Target, fatty acid binding protein 1-B.1 from Danio: MPFSGKFELEKYEGWEEFMTAIGHQELLKKANDGKTQFEIQENGNDYCLTTRSGGKVLNNSFTIGQDTEIQMLSGDKVKTVVHKDGQKLKAALGNITLTWELLDENTLLITLSTADNVAYKRFSKRVA

Starting binder, a 64-residue minibinder: DPEEEELMKQLSPEDREIVRAFRRFAKRTGIEMAKIYLNIAFDFGSPALYNILVIVKRILKLQQ

Predicted starting complex, target first:
Amino acid sequence: MPFSGKFELEKYEGWEEFMTAIGHQELLKKANDGKTQFEIQENGNDYCLTTRSGGKVLNNSFTIGQDTEIQMLSGDKVKTVVHKDGQKLKAALGNITLTWELLDENTLLITLSTADNVAYKRFSKRVA
Amino acid sequence: DPEEEELMKQLSPEDREIVRAFRRFAKRTGIEMAKIYLNIAFDFGSPALYNILVIVKRILKLQQ
């Protein structure tokens, strides 16, 4: 199952639990279920991710196993390394684990997890 | 300080309290980790947090 494609956010779970776990209860506004789109281009170990959300476009490119800086929508950059294990990509954002996983041909799961395994899960549907 | 006060005046009372709470959080956790959490809350959470994110970053980023 290739990662390459376009995906739109369909549903999410665990937002309030995740925000509580990281100590950010005051930011417990509901996660917005607006049109967030992800585009992934996979070429060997090279990845180009495009995120479109709230009228903003964010591009990130990385190679598996190599040091990189991931740019957030705010413009802030986080140093990490993206690793691949089968149909799962993993990166650390500080003490938070970010994963991208193809659950099937049409479902991309993005998960943010604390060290204590509190997870925020975002399910996106392939649209192209 | 005067720049911070002007930015705070642009916020609702609720949003001002959120900024103050985040400053306390950053003091406990360290500013770099707090920035990561805030970016996660915006990128993967709510676009409505954008104005708060901008103001918090300016208050916390008075050095770099």

The site spanned the target's helices, loops and strands. Binder helix 2 lay along target Ile22 to Lys29, helix 3 reached hydrophobic strand residues such as Leu93, Ile96 and Leu112, and helix 4 met Lys56, Ser74 and Asp76. All structures and binding outcomes here were computed, and none was measured experimentally. Each variant changed only the binder and was compared with its parent, the best design up to that point.

## Variant 1

The changes p.Phe22Leu and p.Phe44Ala replaced two rings. Phe22 had rested against target His24. Phe44, at the end of helix 3, had contacted target Leu98, Leu112 and Arg122, while its backbone hydrogen-bonded to Tyr120 and Arg122. So altered, the binder was predicted to bind less readily. No reliable pose emerged. Alanine probably left a hydrophobic space unfilled, although either change could have been responsible.

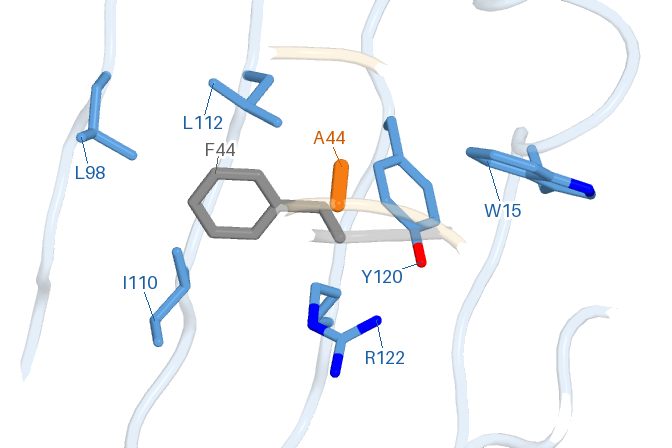
The p.Phe44Ala change near target Leu98, Leu112, Tyr120 and Arg122, with the old side chain gray, the new one orange and target residues blue. Throughout, dashed lines are the polar contacts of just the one model drawn; a bond that most other predictions lack is treated as absent in the text.

## Variant 2

Next came p.Ile18Thr, p.Asp43Arg and p.Pro47Glu. Ile18 had touched target Leu27, and Pro47 target Asn32. Asp43 had lain against target Met72 and Leu73, hydrogen-bonding to the Leu73 backbone. With these changes, predicted affinity fell sharply. The binder could not be placed with confidence. Arginine may have been too long for the compact hydrogen-bonding site at 43, but the other two changes also traded nonpolar side chains for polar ones.

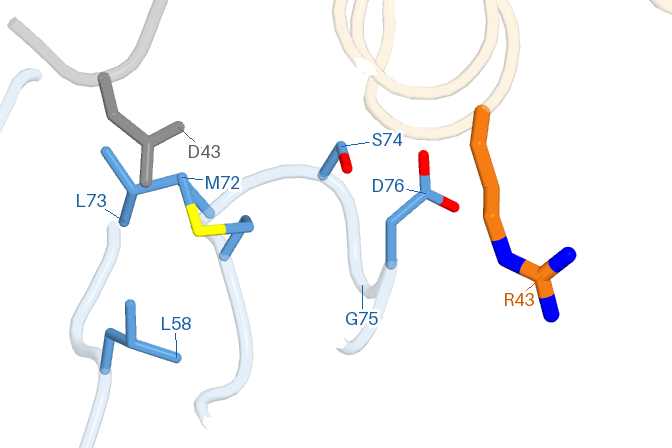
The p.Asp43Arg change, overlaid on the parent's pose, beside target Met72, Leu73 and Ser74.

## Variant 3

This variant combined p.Gly45Pro and p.Leu53Tyr. Gly45, in the loop after helix 3, had shared a backbone hydrogen bond with target Asn32, and Leu53 had touched target Ser74. In this binder, the pair reduced predicted binding, and the pose became uncertain. Proline lacks an amide hydrogen and cannot adopt many of glycine's conformations, so it may have distorted the loop. Tyrosine may also have crowded the target.

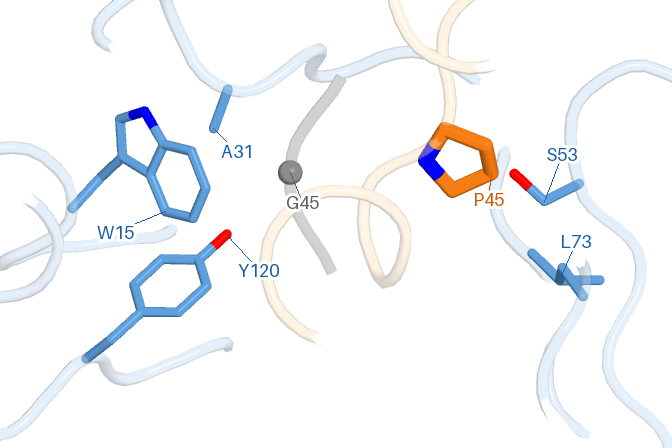
The p.Gly45Pro change, overlaid on the parent's pose, near target Trp15, Ala31 and Tyr120.

## Variant 4

The changes were p.Met33Glu, where methionine had contacted target Gly94 and Asn95, and p.Tyr50Phe, where tyrosine had leaned on target Lys56. Judged against the parent, they conferred essentially no change in predicted binding, and the parent was kept.

Glu33 hydrogen-bonded to target Asn95, while binder Tyr37 lost its bond to that residue, so the two effects may have cancelled. Binder Pro47 also reached target Gly54. Phe50 still met Lys56, suggesting that this contact needed no hydroxyl.

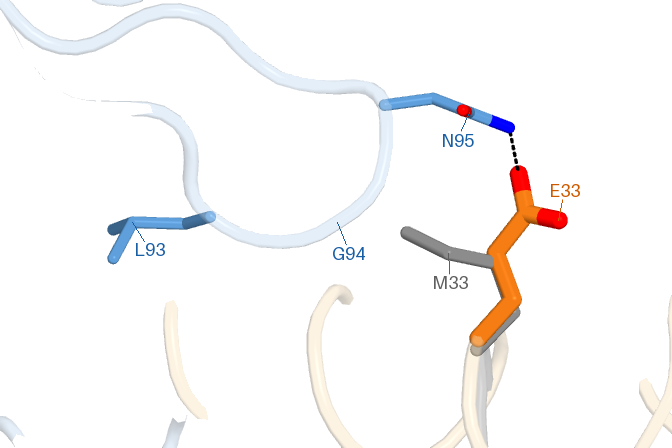
The p.Met33Glu change beside target Leu93, Gly94 and Asn95.

## Variant 5

Two neighbours changed through p.Ser46Gln and p.Pro47Tyr. Ser46 had only grazed target Lys30 and Asn32, and Pro47 had rested on Asn32. The resulting binder was expected to bind less readily. Its position was unresolved, so contacts offered no explanation. Both side chains grew, and the turn into helix 4 may have lacked room or missed its rigid proline.

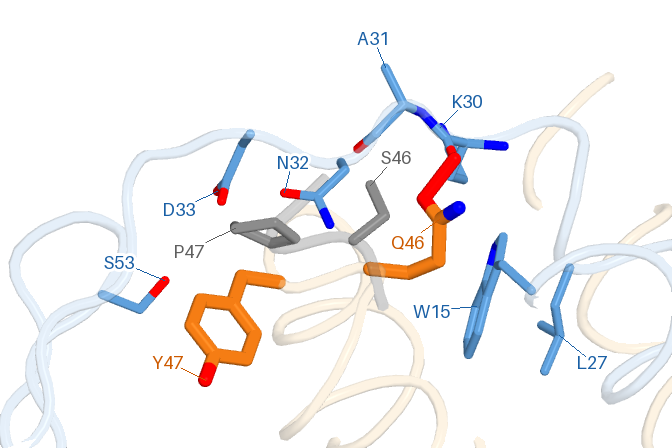
The p.Ser46Gln and p.Pro47Tyr changes near target Lys30, Ala31 and Asn32.

## Variant 6

Here p.Phe44Leu replaced the ring lying against target Leu98, Leu112 and Arg122, and p.Leu53Phe replaced the leucine beside target Ser74. With both, computed affinity fell, and no dependable pose remained. Leucine kept position 44 hydrophobic, so the size or shape of the ring may have mattered. However, an aromatic residue at 53 had now accompanied two losses and was also a suspect.

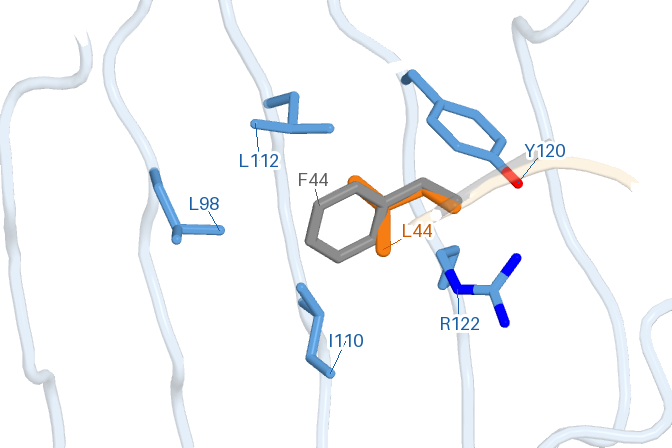
The p.Phe44Leu change among target Leu98, Ile110, Leu112 and Arg122.

## Variant 7

The change p.Asp43Asn removed the charge beside target Met72 and Leu73, and p.Ser46Ala removed a hydroxyl from a residue that skimmed target Lys30 and Asn32. In this binder, they did not appreciably alter predicted binding, so neither was carried forward.

Asn43 preserved aspartate's contacts, including the hydrogen bond to the Leu73 backbone, while Ala46 just brushed target Ala31. Position 43 therefore seemed to need a short polar side chain more than a negative charge.

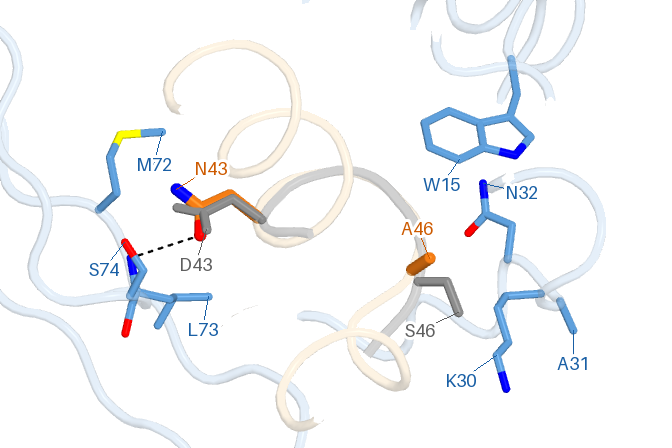
The p.Asp43Asn and p.Ser46Ala changes with target Lys30, Ala31, Met72 and Leu73.

## Variant 8

Helix 3 received p.Asn39Phe, p.Ala41Lys and p.Phe44Asp. Asn39 had touched target Met72 and hydrogen-bonded to Ser74 and Asp76. Ala41 had contacted target Met19, and Phe44 the patch around Leu98 and Leu112. Relative to the parent, the trio conferred greatly diminished predicted binding, with no trustworthy pose. Phenylalanine could not supply asparagine's side-chain hydrogen bonds, and charges at 41 and 44 were probably costly to bury against nonpolar partners.

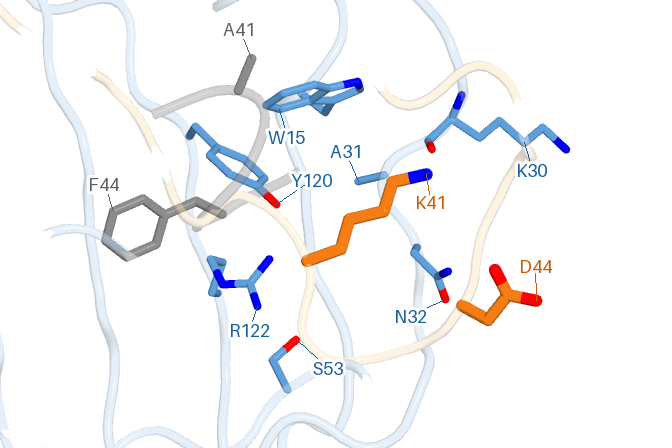
The p.Phe44Asp and p.Ala41Lys changes, overlaid on the parent's pose, near target Trp15, Tyr120 and Arg122.

## Variant 9

This variant carried p.Phe22Asp, p.Pro47Ile and p.Lys57Arg. Phe22 had contacted target His24, and Pro47 target Asn32. Lys57 had formed a salt bridge with target Asp76 and a hydrogen bond to the Ser74 backbone. The binder was now predicted to bind far less readily and had no clear placement. Arginine retained the positive charge, which made the lost ring or proline a likelier cause, though nothing isolated them.

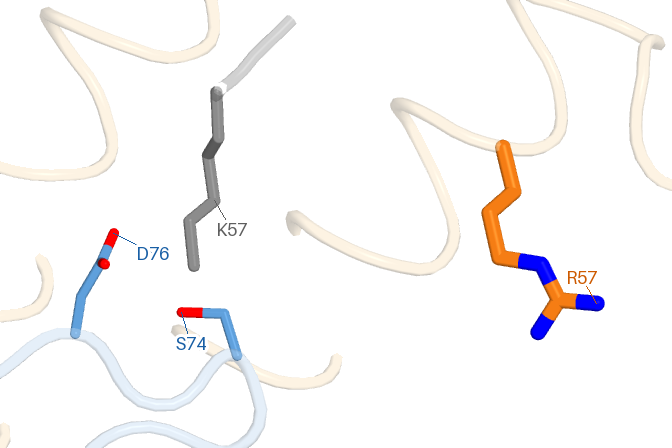
The p.Lys57Arg change, overlaid on the parent's pose, beside target Ser74 and Asp76.

## Variant 10

Three conservative changes followed: p.Asp15Glu, p.Ile18Leu and p.Asn39Gln. Asp15 had formed a salt bridge with target Lys29, Ile18 had touched target Leu27, and Asn39 had hydrogen-bonded to target Ser74 and Asp76. With these, modelled affinity fell, and the pose was no longer secure. Similar chemistry did not guarantee a similar fit. One possibility was that glutamine's extra methylene carried the amide past its partners.

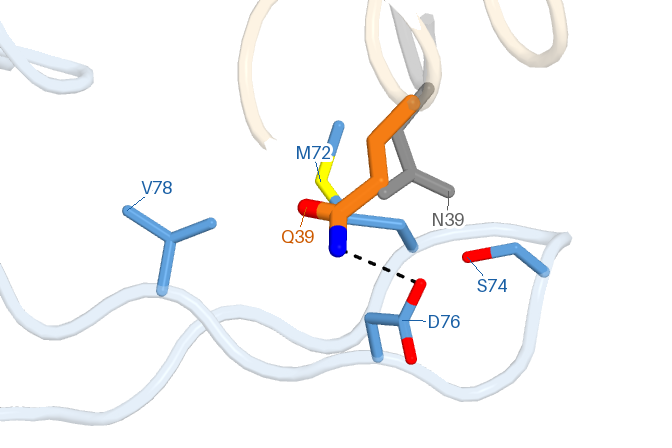
The p.Asn39Gln change near target Met72, Ser74 and Asp76.

## Variant 11

The changes were p.Tyr37Met, p.Phe44Glu and p.Lys57Tyr. Tyr37 had lain on target Ile22 and Ile96 and hydrogen-bonded to Asn95. Phe44 had contacted target Leu98 and Leu112, and Lys57 had paired with target Asp76. In this binder, the combination strongly reduced predicted binding. No convincing pose was obtained. Losing two rings and the charge needed for a salt bridge probably weakened several anchors together.

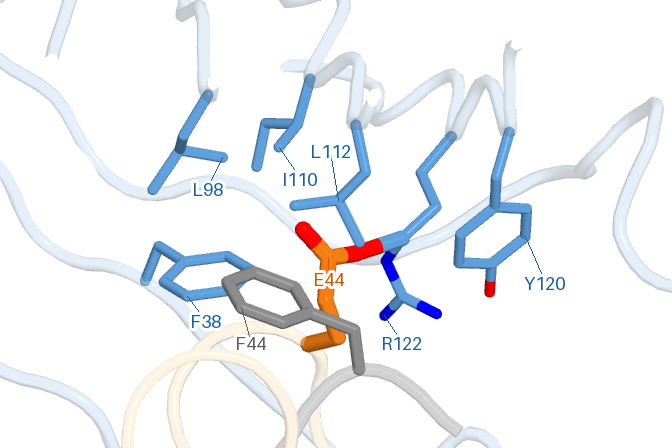
The p.Phe44Glu change among target Leu98, Leu112, Tyr120 and Arg122.

## Variant 12

This variant paired p.Ile36Val with p.Ser46Pro. Ile36 had contacted target Val78 and Leu93, whereas Ser46 had made only glancing contact with target Lys30 and Asn32. Judged against the parent, the pair conferred greatly improved predicted binding, and this variant became the new parent.

Val36 met target Leu93 and Ile96, and Pro46 settled against target Lys30 and Ala31. The pose shifted: binder Phe22 moved from target His24 to Ile22, binder Ala21 left target Glu26, and binder Phe25 left target Gly23. Binder Phe25 and Arg28 both reached target Ala21, the arginine through a hydrogen bond to its backbone. Proline may have stiffened the loop while adding nonpolar contact, and the smaller valine may have eased the seating of helix 3. Their contributions could not be separated.

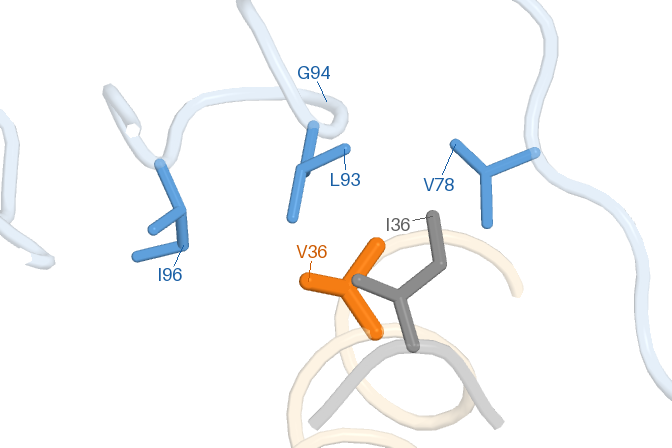
The p.Ile36Val change near target Val78, Leu93 and Ile96.

## Variant 13

The new parent received p.Met33Leu, p.Val36Phe and p.Tyr37Trp. Met33 had touched target Asn95, and Val36 target Leu93 and Ile96. Tyr37 had spread across target Phe18, Met19, Ala21, Ile22 and Ile96. Thus modified, the binder was predicted to bind much less readily.

Leu33 made no lasting contact. Phe36 added target Gly94, but Trp37 lost target Met19 and Ala21, and binder Ile40 lost target Phe18. The larger rings may have wedged helix 3 away from the surface.

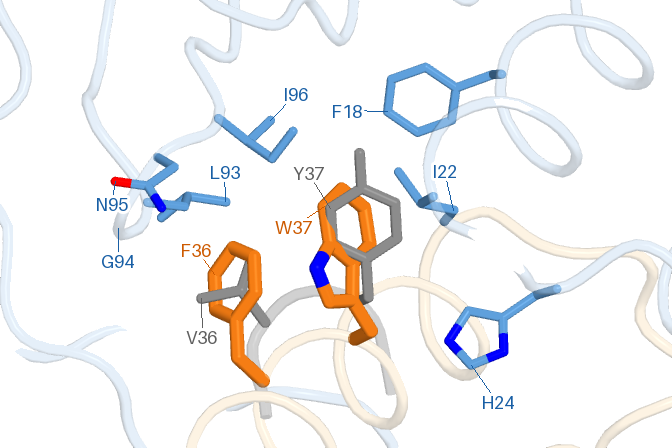
The p.Tyr37Trp and p.Val36Phe changes near target Phe18, Ile22, Leu93 and Ile96.

## Variant 14

Next were p.Phe25Arg, p.Asn39Ser and p.Phe44Arg. Phe25 had rested on target Ala21 and Ile22, Asn39 had bonded to target Ser74 and Asp76, and Phe44 had contacted target Leu112 and Arg122. With these changes, predicted affinity dropped steeply, leaving the pose undetermined. Arg44 would have brought a positive charge beside Arg122, and serine may have been too short to replace asparagine. The part played by Arg25 was unclear.

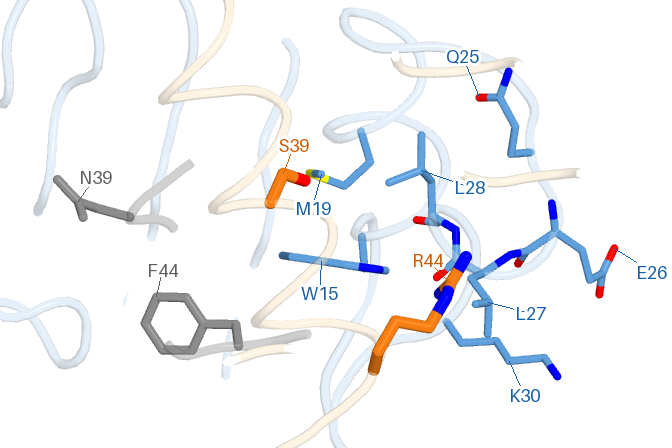
The p.Phe44Arg and p.Asn39Ser changes, overlaid on the parent's pose, with target Trp15, Met19, Leu27 and Lys30.

## Variant 15

This variant combined p.Met8Leu, p.Phe25Thr and p.Tyr50Phe. Met8, in helix 1, had no persistent target contact. Phe25 had lain on target Ala21 and Ile22, and Tyr50 had only brushed target Lys56. In this binder, the changes boosted predicted binding, and all three passed into the new parent.

Thr25 hydrogen-bonded to target His24, Phe50 pressed against Lys56, and Leu8 stayed off the interface. The pose shifted again. Binder Glu14 reached target Lys29, binder Ala21 regained target Glu26, and binder Phe22 returned from target Ile22 to His24. Binder Arg28 lost target Ala21, and Val36 lost target Ile96. A small polar residue at 25 may have reseated helix 2. Phe50 had appeared earlier in a neutral variant, which pointed to Thr25 without isolating it.

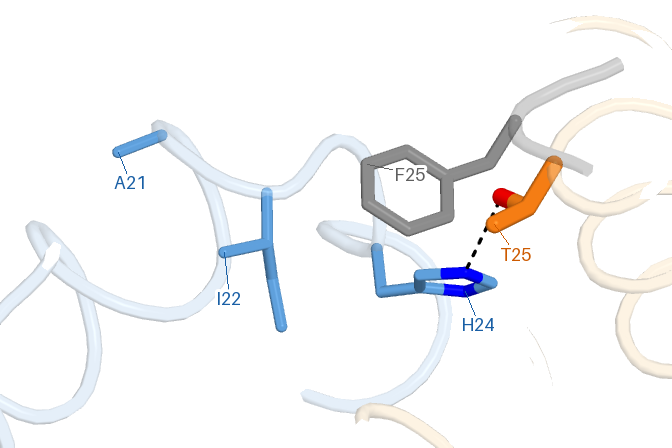
The p.Phe25Thr change beside target Ala21, Ile22 and His24.

## Variant 16

The changes were p.Glu14Gln and p.Leu49Ile. Glu14 had contacted target Lys29, and Leu49 target Leu27 and Lys30. Compared with the parent, they conferred much weaker predicted binding.

Gln14 only skimmed Lys29, while Ile49 kept both partners. Target Leu73 lost contact with binder Phe42 and gained binder Phe50. Removing a negative charge near lysine, or placing a beta-branched residue in helix 4, may have hurt, but these modest contact differences did not explain so large a loss.

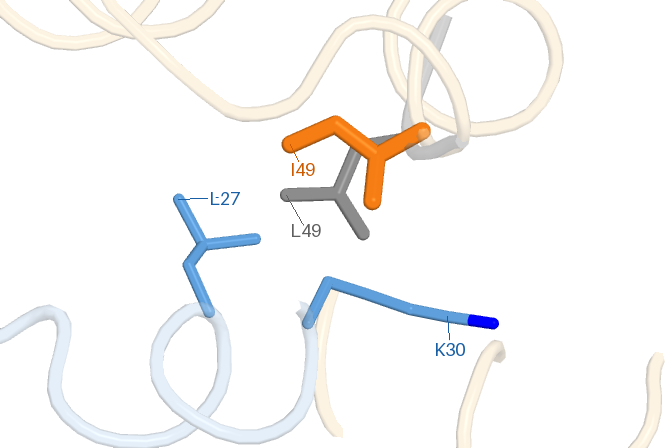
The p.Leu49Ile change beside target Leu27 and Lys30.

## The resulting design

The best design was variant 15, carrying p.Met8Leu, p.Phe25Thr, p.Ile36Val, p.Ser46Pro and p.Tyr50Phe. Its interface was modelled with confidence, and its predicted binding was far better than that of the starting binder.

Its sequence: DPEEEELLKQLSPEDREIVRAFRRTAKRTGIEMAKVYLNIAFDFGPPALFNILVIVKRILKLQQ

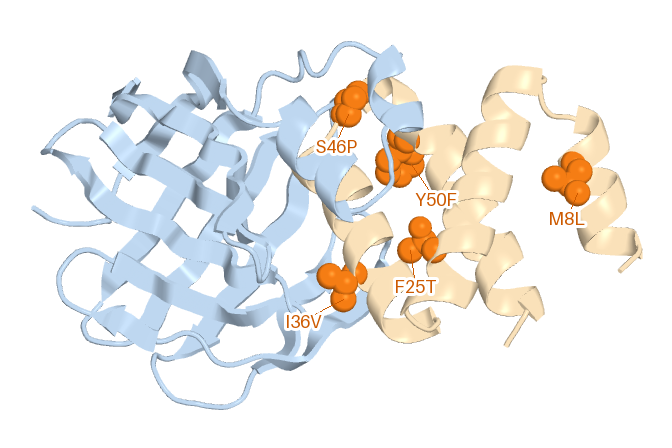
The whole final complex, with the target pale blue, the binder pale orange and side chains that differ from the start as orange spheres.

## What the predictions favored

Because changes always came in groups, these preferences were inferences. The predictions favored a closely fitted hydrophobic helix 3, with binder Val36 on target Leu93, Tyr37 on Ile22 and Ile96, Ile40 on Phe18 and Ile96, and Phe44 on Leu98, Leu112 and Arg122. They also favored prolines at binder positions 46 and 47, against the target loop from Lys30 to Gly34.

Target Leu73 to Asp76 suited precise polar partners: binder Asn39, aspartate or asparagine at 43, and Lys57. Elsewhere, the best design set binder Phe22 and Thr25 against target His24, acidic residues at 14 and 17 near target Lys29, Leu49 on target Leu27 and Phe50 on target Lys56.

The changes to avoid were those seen only in variants with weaker predicted binding: any tested replacement of binder Phe44, Asn39, Pro47, Phe22 or Lys57, larger rings at 36 and 37, aromatics at 53, and proline at 45.